A tryptophan on a β-strand, with small hydrophobic side chains and two helices nearby, distinguishes this site on a GIY-YIG catalytic domain-containing protein from Mycobacteriaceae. All structures and outcomes described here are model predictions, not experimental results.

Target sequence: MNRDQAERPGMYVWWGDAEACAVLGAEMGLALGPLLYVGQAGATKWPSGRRSNATLARRIVRQHIRGNARSSTFRRTISALLLDRLSLIVAAGGRLDRPSNARVSAWIAEHLTVGIAPFDDRDSLGRIERLVLDEIDPPLNLGQCVPSEARSRLTQVRSRLRH

Starting 93-residue minibinder: MSDEVLQFLLNMAFSRALSSSDDDDDDDDYYNLDVKRKGGDIYIDVKVNGKVKSKVKLSSGYATIDNLDSSTLKIIGSYLAYLNDELFKSSPQ

Folding the sequences together gives this model.
């Protein structure tokens, strides 16, 4: 990832390789293509117009390296889907133990690739995110307006980390 | 798929291939894609500093790529195949 381009607002995607698609798809009961998750960083909050200072780099690092399932929706989802495959151990409070968290980080680094599209117009970025989500409906995104069987399964899988 | 969404998805597919993450001592370089629909096909000019470095054409059932090295194509080939399928799944031009 080019660091200079990532210090901007914009859209990003998590791409999966063939192993990621097979492993995650089996747990979700779906055939997955490589486009797994779409997000943005730095969009203006509407209707208030509140500005955001977030950047692509900060959002992606939090999902890839940090957030032992605590505040990262994406990393929590990936950890939950990999519980059995990587023999992850969930400690008190729903956190992975240290070796399990390291295994998730290593798996992400090996099997997932981030792509970015920097976009400085923060005011339009939320609209673009909605258009992309509506047209592509990536399998690992939550918070869609229309419920689906895939999202119900994903919510169920994520609950395994609450214990 | 709208042209606006396509532009963003293509940029996200190419971003790793266009990144010189080695290091950027010489790098005021900027990369962009110009995307155009014509005759049911999609033409992509891959630019570095405003100059076309590579050309990609997406058609129903296939893609052609000019002047892109094999290591880069290995990275993004599956992404382009996915996007090609999404673009043409309902429009067999």
């Amino acid at each position: 990832m080019n660091r200079d381009q990532a210090e901007r607002p914009g859209m990003y995607v998590w791409w999966g390789d063939a192993e990621a698609c097979a492993v995650l798809g089996a747990e979700m009961g779906l055939a997955l293509g490589p486009l797994l998750y779409v997000g943005q960083a730095g969009a203006t909050k509407w209707p208030s117009g509140r500005r955001s200072n977030a950047t692509l780099a900060r959002r992606i690092v939090r999902q890839h390296i940090r957030g032992n399932a605590r505040s990262s929706t994406f990393r929590r989802t990936i950890s939950a889907l990999l519980l059995d495959r990587l023999s992850l151990i969930v400690a008190a409070g729903g956190r992975l133990d240290r070796p399990s968290n390291a295994r998730v980080s290593a798996w992400i680094a090996e099997h997932l690739t981030v792509g970015i599209a920097p976009f400085d117009d923060r005011d339009s970025l939320g609209r673009i995110e909605r258009l992309v989500l509506d047209e592509i409906d990536p399998p690992l995104n939550l918070g869609q307006c229309v419920p689906s069987e895939a999202r119900s399964r994903l919510t169920q899988v994520r609950s395994r980390l609450r214990h | 798929m709208s042209d606006e969404v396509l532009q963003f998805l293509l940029n996200m597919a190419f971003s790793r291939a266009l990144s010189s993450s080695d290091d950027d001592d010489d790098d005021d370089d900027y990369y962009n894609l110009d995307v155009k629909r014509k005759g049911g096909d999609i033409y992509i000019d891959v630019k570095v500093n405003g100059k076309v470095k590579s050309k990609v054409k997406l058609s129903s059932g296939y893609a052609t790529i000019d002047n892109l090295d094999s290591s880069t194509l290995k990275i993004i080939g599956s992404y382009l195949a996915y996007l090609n399928d999404e673009l043409f799944k309902s429009s067999p031009q």

The binder's first helix lays V5, F8, L9 and M12 across the target's strands and helices, while E4 forms a salt bridge with target R127. From the third helix, Y79 meets the target's tryptophan, W15, and Y82 rests against target P34 and L35. Each step mutates the baseline, the best binder so far.

## Step 1: S15T/S60R/Y79L

With S15T/S60R/Y79L, the binder is predicted to grip the target far worse. Previously, binder S15 hydrogen-bonded to the target's I116 backbone, Y79 lay against target W15, and loop residue S60 had no steady contact. The variant cannot be placed reliably, so the cause is unresolved.

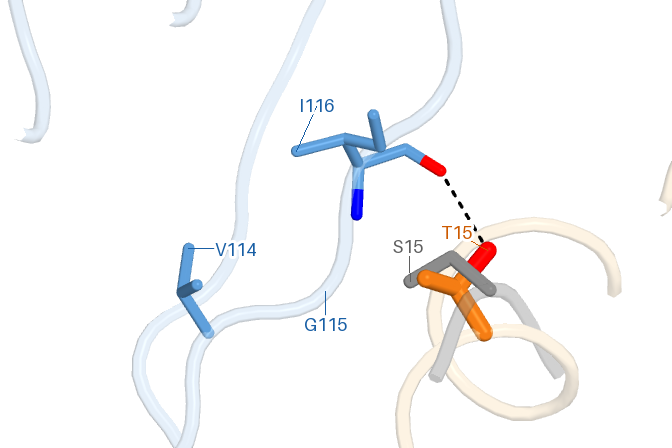
S15T near target V114, G115 and I116, with the old side chain gray, the new one orange and target residues blue. These views use one predicted model apiece and draw its polar contacts as dashes; a bond that most other predictions lack is treated as absent in the text.

## Step 2: L83I

The L83I variant is predicted to engage the target more strongly, and becomes the baseline. In the third helix, leucine had no steady contact, whereas isoleucine grazes target W15. Binder V5 also gains target I136, and D29 a backbone hydrogen bond to target N2. The branch nearer the backbone may improve the fit.

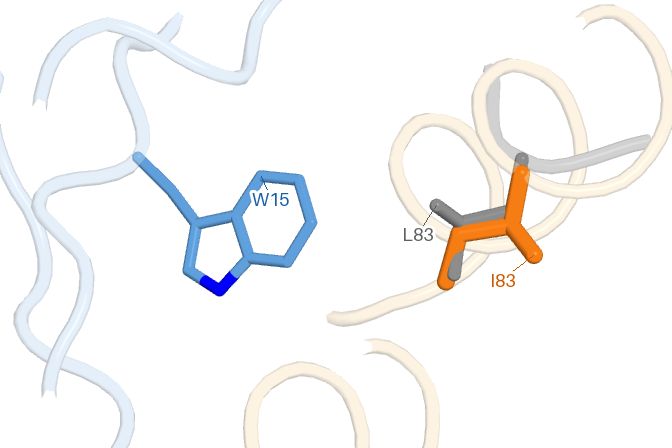
L83I beside target W15.

## Step 3: N11Q

N11Q is modeled next, and appears to leave binding essentially unaffected. Both amides rest against target A117 from the first helix, so the extra methylene seems to add little. The baseline stays.

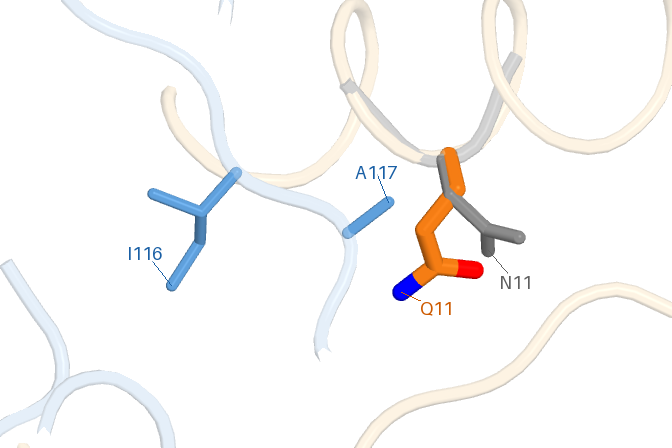
N11Q near target I116 and A117.

## Step 4: F8L/D27E/Y79Q

With F8L/D27E/Y79Q, the predicted grip is worse. Binder F8 spanned target M11, A117, F119 and I128; the smaller leucine retains only I128. Q79 touches and hydrogen-bonds to target W15 but loses target P34, and E27 gives up a faint contact with target N2. Either lost ring could explain the decline.

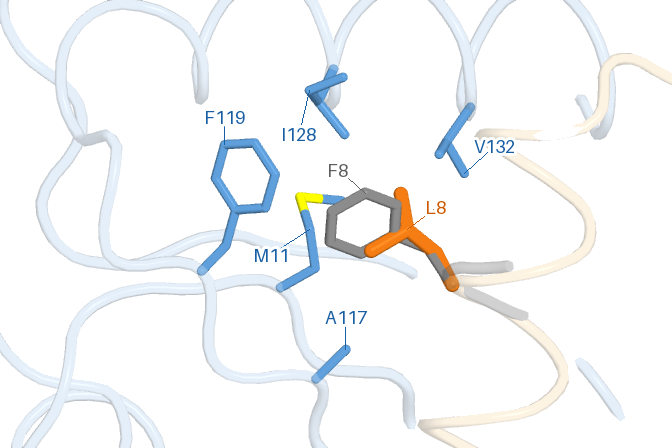
F8L among target M11, A117, F119, I128 and V132.

## Step 5: S15T/R16A/Y79Q

The S15T/R16A/Y79Q variant is expected to bind far less strongly than the baseline. In the first helix, T15 touches and hydrogen-bonds to target I116, while A16 trades arginine's contact with target T113 for light contacts along the strands. Q79 again loses target P34, making it a suspect, though it is not isolated here.

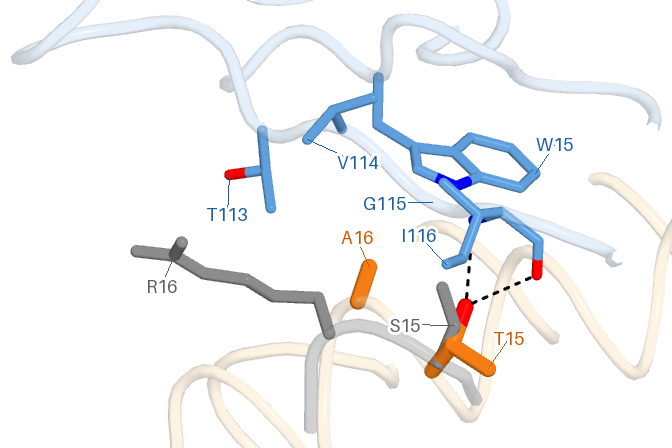
S15T and R16A near target W15 and T113 through I116.

## Step 6: D26S/D29N/Y30K

D26S/D29N/Y30K appears to leave modeled binding about the same, and is not kept. Binder position 26, in the second helix, has no steady contact either way. In the following loop, N29 exchanges a backbone hydrogen bond to target N2 for a brush with target Q5, which K30 no longer reaches.

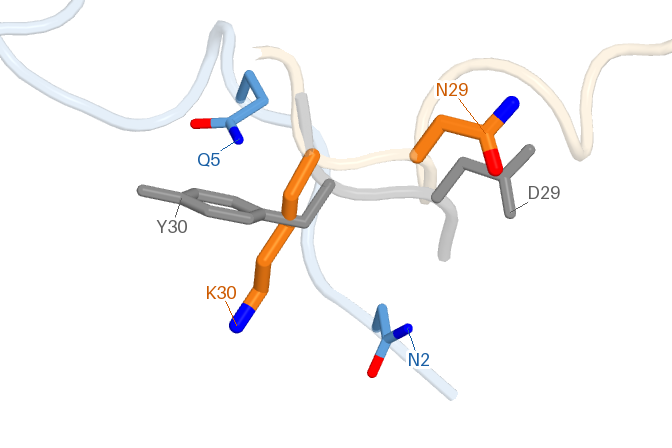
D29N and Y30K near target N2 and Q5.

## Step 7: R16A/D26S

With R16A/D26S, the binder is predicted to grip better, and both mutations enter the baseline. Arginine leaned on target T113; alanine lightly touches target W15, T113, V114 and G115. A methyl group may suit this strand surface better than a long, charged chain. S26 still has no steady contact, but its contribution cannot be excluded.

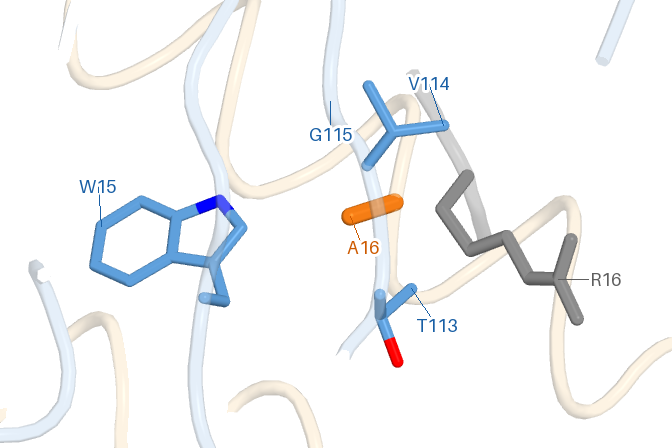
R16A against target W15, T113, V114 and G115.

## Step 8: N11Q/S15T/D29N

The N11Q/S15T/D29N variant engages the target more strongly in the prediction, and becomes the baseline. Q11 keeps target A117, and N29 keeps the backbone hydrogen bond to target N2. T15 preserves serine's hydrogen bond to the target's I116 backbone and adds packing there. Threonine's methyl group is a plausible cause, although the three mutations share the credit.

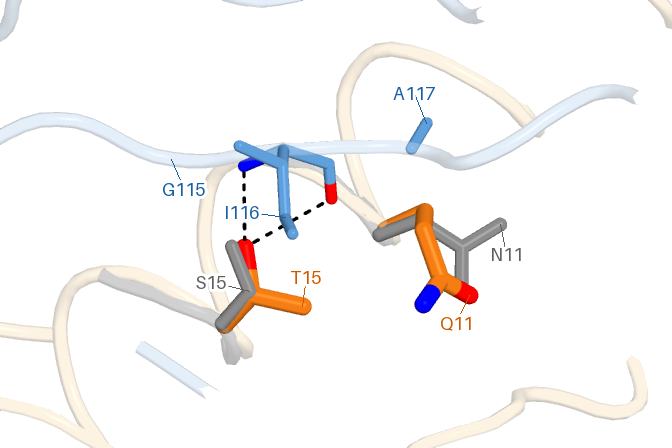
S15T and N11Q near target G115, I116 and A117.

## Step 9: Y79M

Y79M, modeled alone, appears to impair binding severely. Methionine still reaches target W15 but not P34, and binder M12 loses its backbone hydrogen bond to W15. Hydrophobicity seems insufficient here: a flat, rigid ring may be needed to span both target residues.

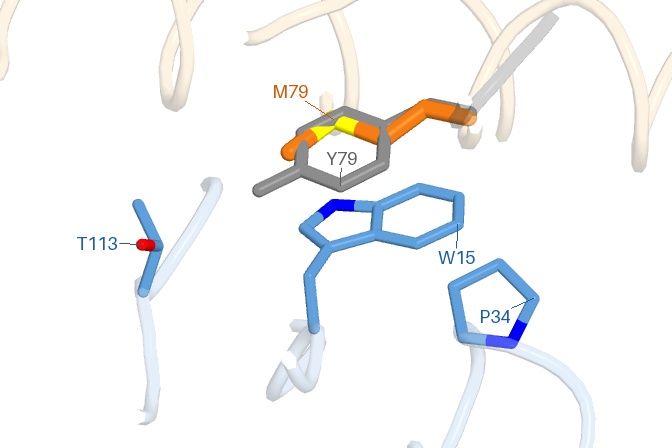
Y79M near target W15, P34 and T113.

## Step 10: Y79Q/E86Q

With Y79Q/E86Q, the predicted grip is far worse. Q79 retains target W15 without P34. Farther along the third helix, Q86 loses glutamate's marginal contacts with target E135 and I136. The lost ring is the likelier cause, given step 9.

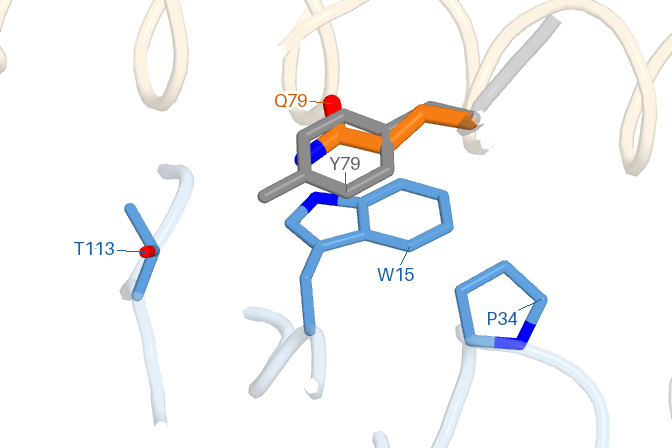
Y79Q near target W15, P34 and T113.

## Step 11: F14V/S20A/Y30K

The F14V/S20A/Y30K variant is predicted to bind less strongly. Binder position 14, in the first helix, has no steady contact before or after, and A20 loses a faint one with target T113. K30 only skims target Q5, where tyrosine packed, and binder D28 loses its backbone hydrogen bond to target N2. Loosening at the target's N-terminus may contribute.

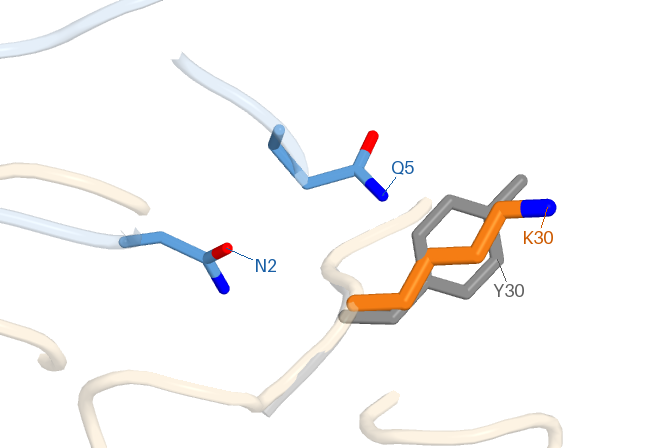
Y30K near target N2 and Q5.

## Step 12: Y79Q

Modeled by itself, Y79Q appears to impair binding greatly. Like methionine, glutamine keeps target W15 and loses P34. This mutation could therefore account for the declines in steps 4, 5 and 10, though its companions need not be harmless.

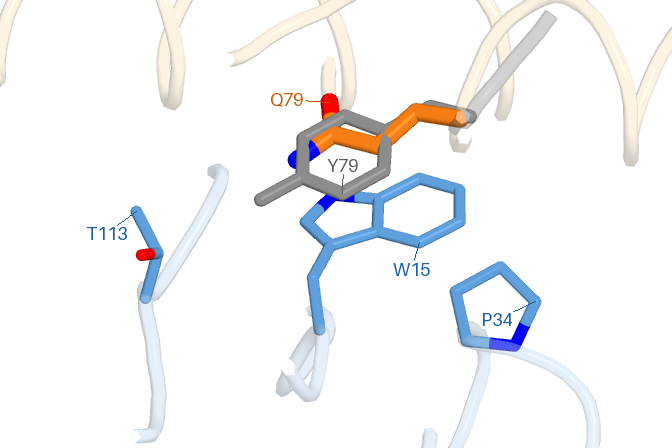
Y79Q beside target W15, P34 and T113.

## Step 13: V5Y/F8Y/S20Q

With V5Y/F8Y/S20Q, the binder is expected to grip far worse, and no dependable arrangement emerges. Binder V5 had nestled among target L131, V132, E135 and I136, F8 had filled the adjoining hydrophobic patch, and S20 had grazed target T113. Extra bulk at position 5 or a buried hydroxyl at 8 could be responsible.

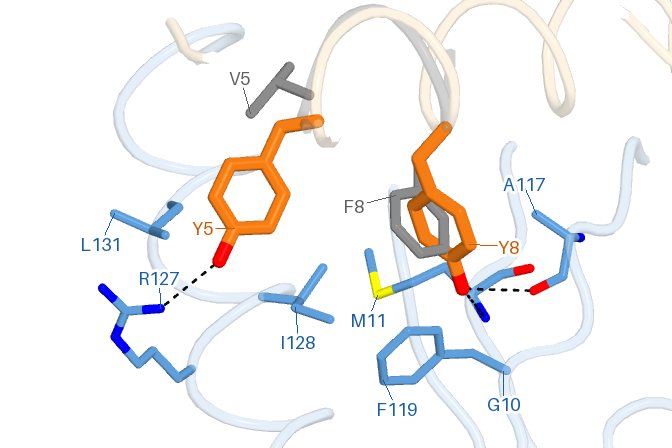
F8Y and V5Y near target G10, M11, A117, F119, R127, I128 and L131.

## Step 14: E4N/A16Y/Y79S

The E4N/A16Y/Y79S variant is predicted to engage far less strongly, and its position on the target is uncertain. Asparagine lacks the charge for the salt bridge to target R127, tyrosine may crowd the strands that A16 faced, and serine removes the ring spanning target W15 and P34. These effects cannot be separated.

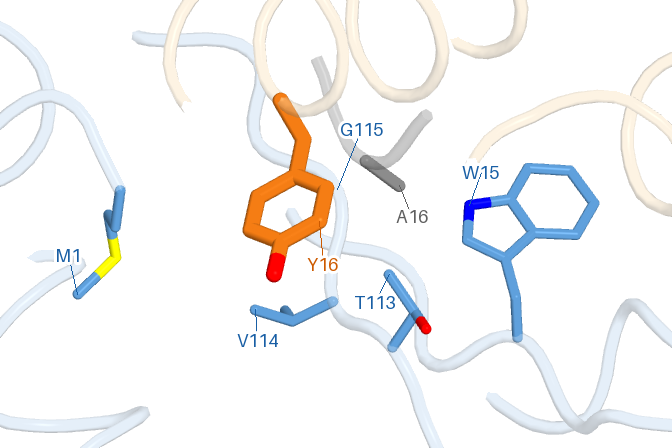
A16Y near target M1, W15, T113, V114 and G115.

## Step 15: A16G/D27E/Y79P

A16G/D27E/Y79P appears to weaken modeled binding sharply. G16 loses alanine's light strand contacts, E27 no longer brushes target M1, N2 and R3, and P79 loses target P34. Binder D28 gives up its hydrogen bond to target N2 and approaches the like-charged target D4. Glycine and proline may also destabilize their helices.

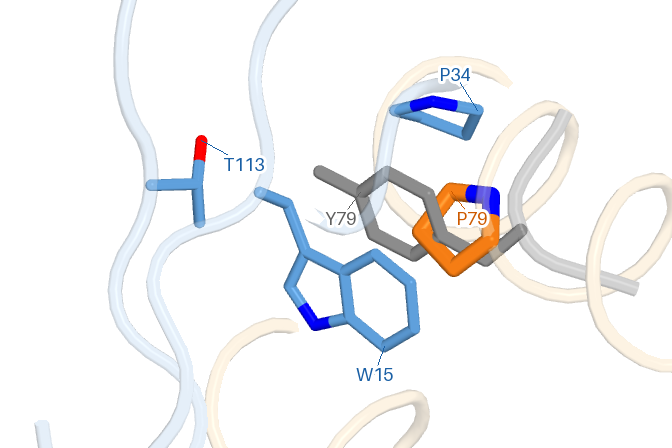
Y79P near target W15, P34 and T113.

## Step 16: A16Q

With A16Q, the predicted grip is worse. Like the original arginine, glutamine rests on target T113 without alanine's other strand contacts. Binder D28 and Y30 also lose target N2 and Q5, respectively, suggesting that a long side chain here shifts the binder.

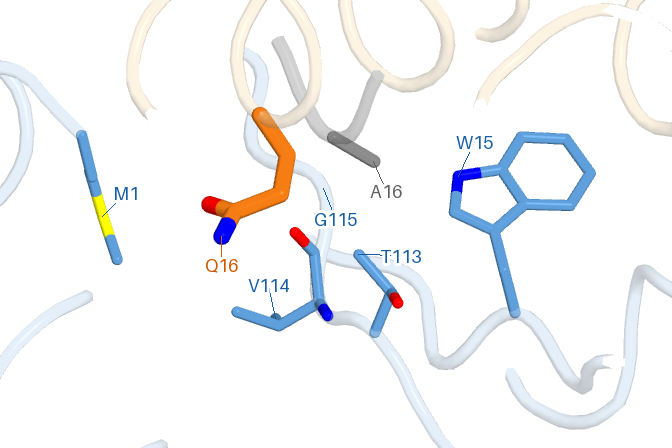
A16Q near target M1, W15, T113, V114 and G115.

## Step 17: E86Q

The E86Q variant is predicted to bind about as strongly as the baseline, which stays. Glutamate grazed target E135 and I136; glutamine grazes only I136. Removing a negative charge near E135 brings no evident benefit, perhaps because the contact is peripheral.

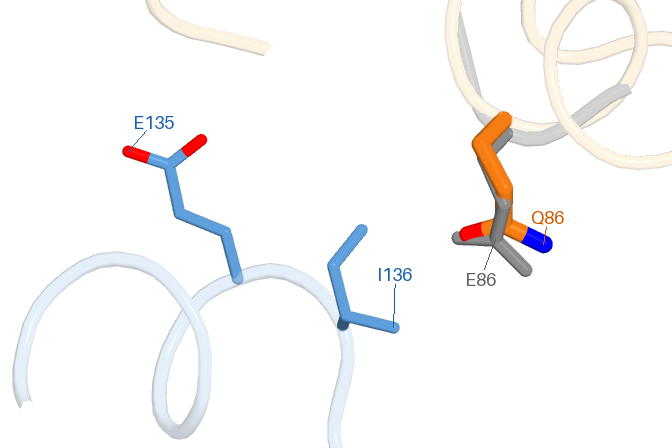
E86Q near target E135 and I136.

## Step 18: F8L/Y79Q

F8L/Y79Q appears to impair modeled binding severely. L8 merely skims target A117, I128 and V132, losing M11 and F119, and Q79 loses target P34. New contacts from binder E4 to target L131 and Y31 to target Q5 do not compensate. Because Y79Q alone is so costly, the share due to F8L is unknown.

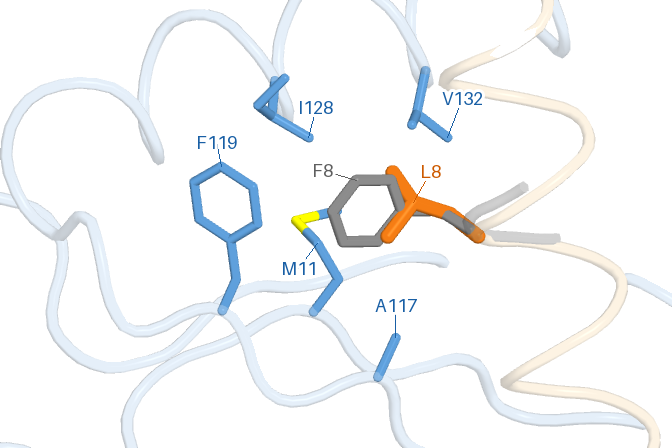
F8L among target M11, A117, F119, I128 and V132.

## The resulting design

The best design is that of step 8, carrying N11Q/S15T/R16A/D26S/D29N/L83I. It is predicted to bind far better than the start, with a confidently modeled interface.

Final sequence: MSDEVLQFLLQMAFTAALSSSDDDDSDDNYYNLDVKRKGGDIYIDVKVNGKVKSKVKLSSGYATIDNLDSSTLKIIGSYLAYINDELFKSSPQ

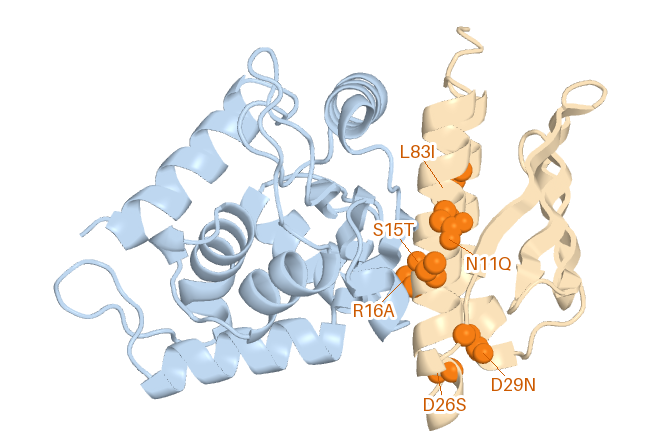
The final complex, with the target pale blue, the binder pale orange and side chains that differ from the start as orange spheres.

The predictions favor a first helix with hydrophobic V5, F8, L9 and M12 covering the target's strands and helices, flanked by polar S2 and E4 at target E135 and R127. Along the strands, they favor small residues: threonine at binder position 15, hydrogen-bonding to the target's I116 backbone, and alanine at 16. Binder residues 28 to 30 hold the target's N-terminus, while positions 11 and 86 tolerate the conservative changes tried.

In the third helix, the clearest preference is for Y79 spanning target W15 and P34, supported by aromatic Y82 and branched I83. The predictions argue against replacing that ring with a nonaromatic side chain or lengthening residue 16. Less certainly, since these mutations never come alone, they also discourage enlarging V5 or altering F8.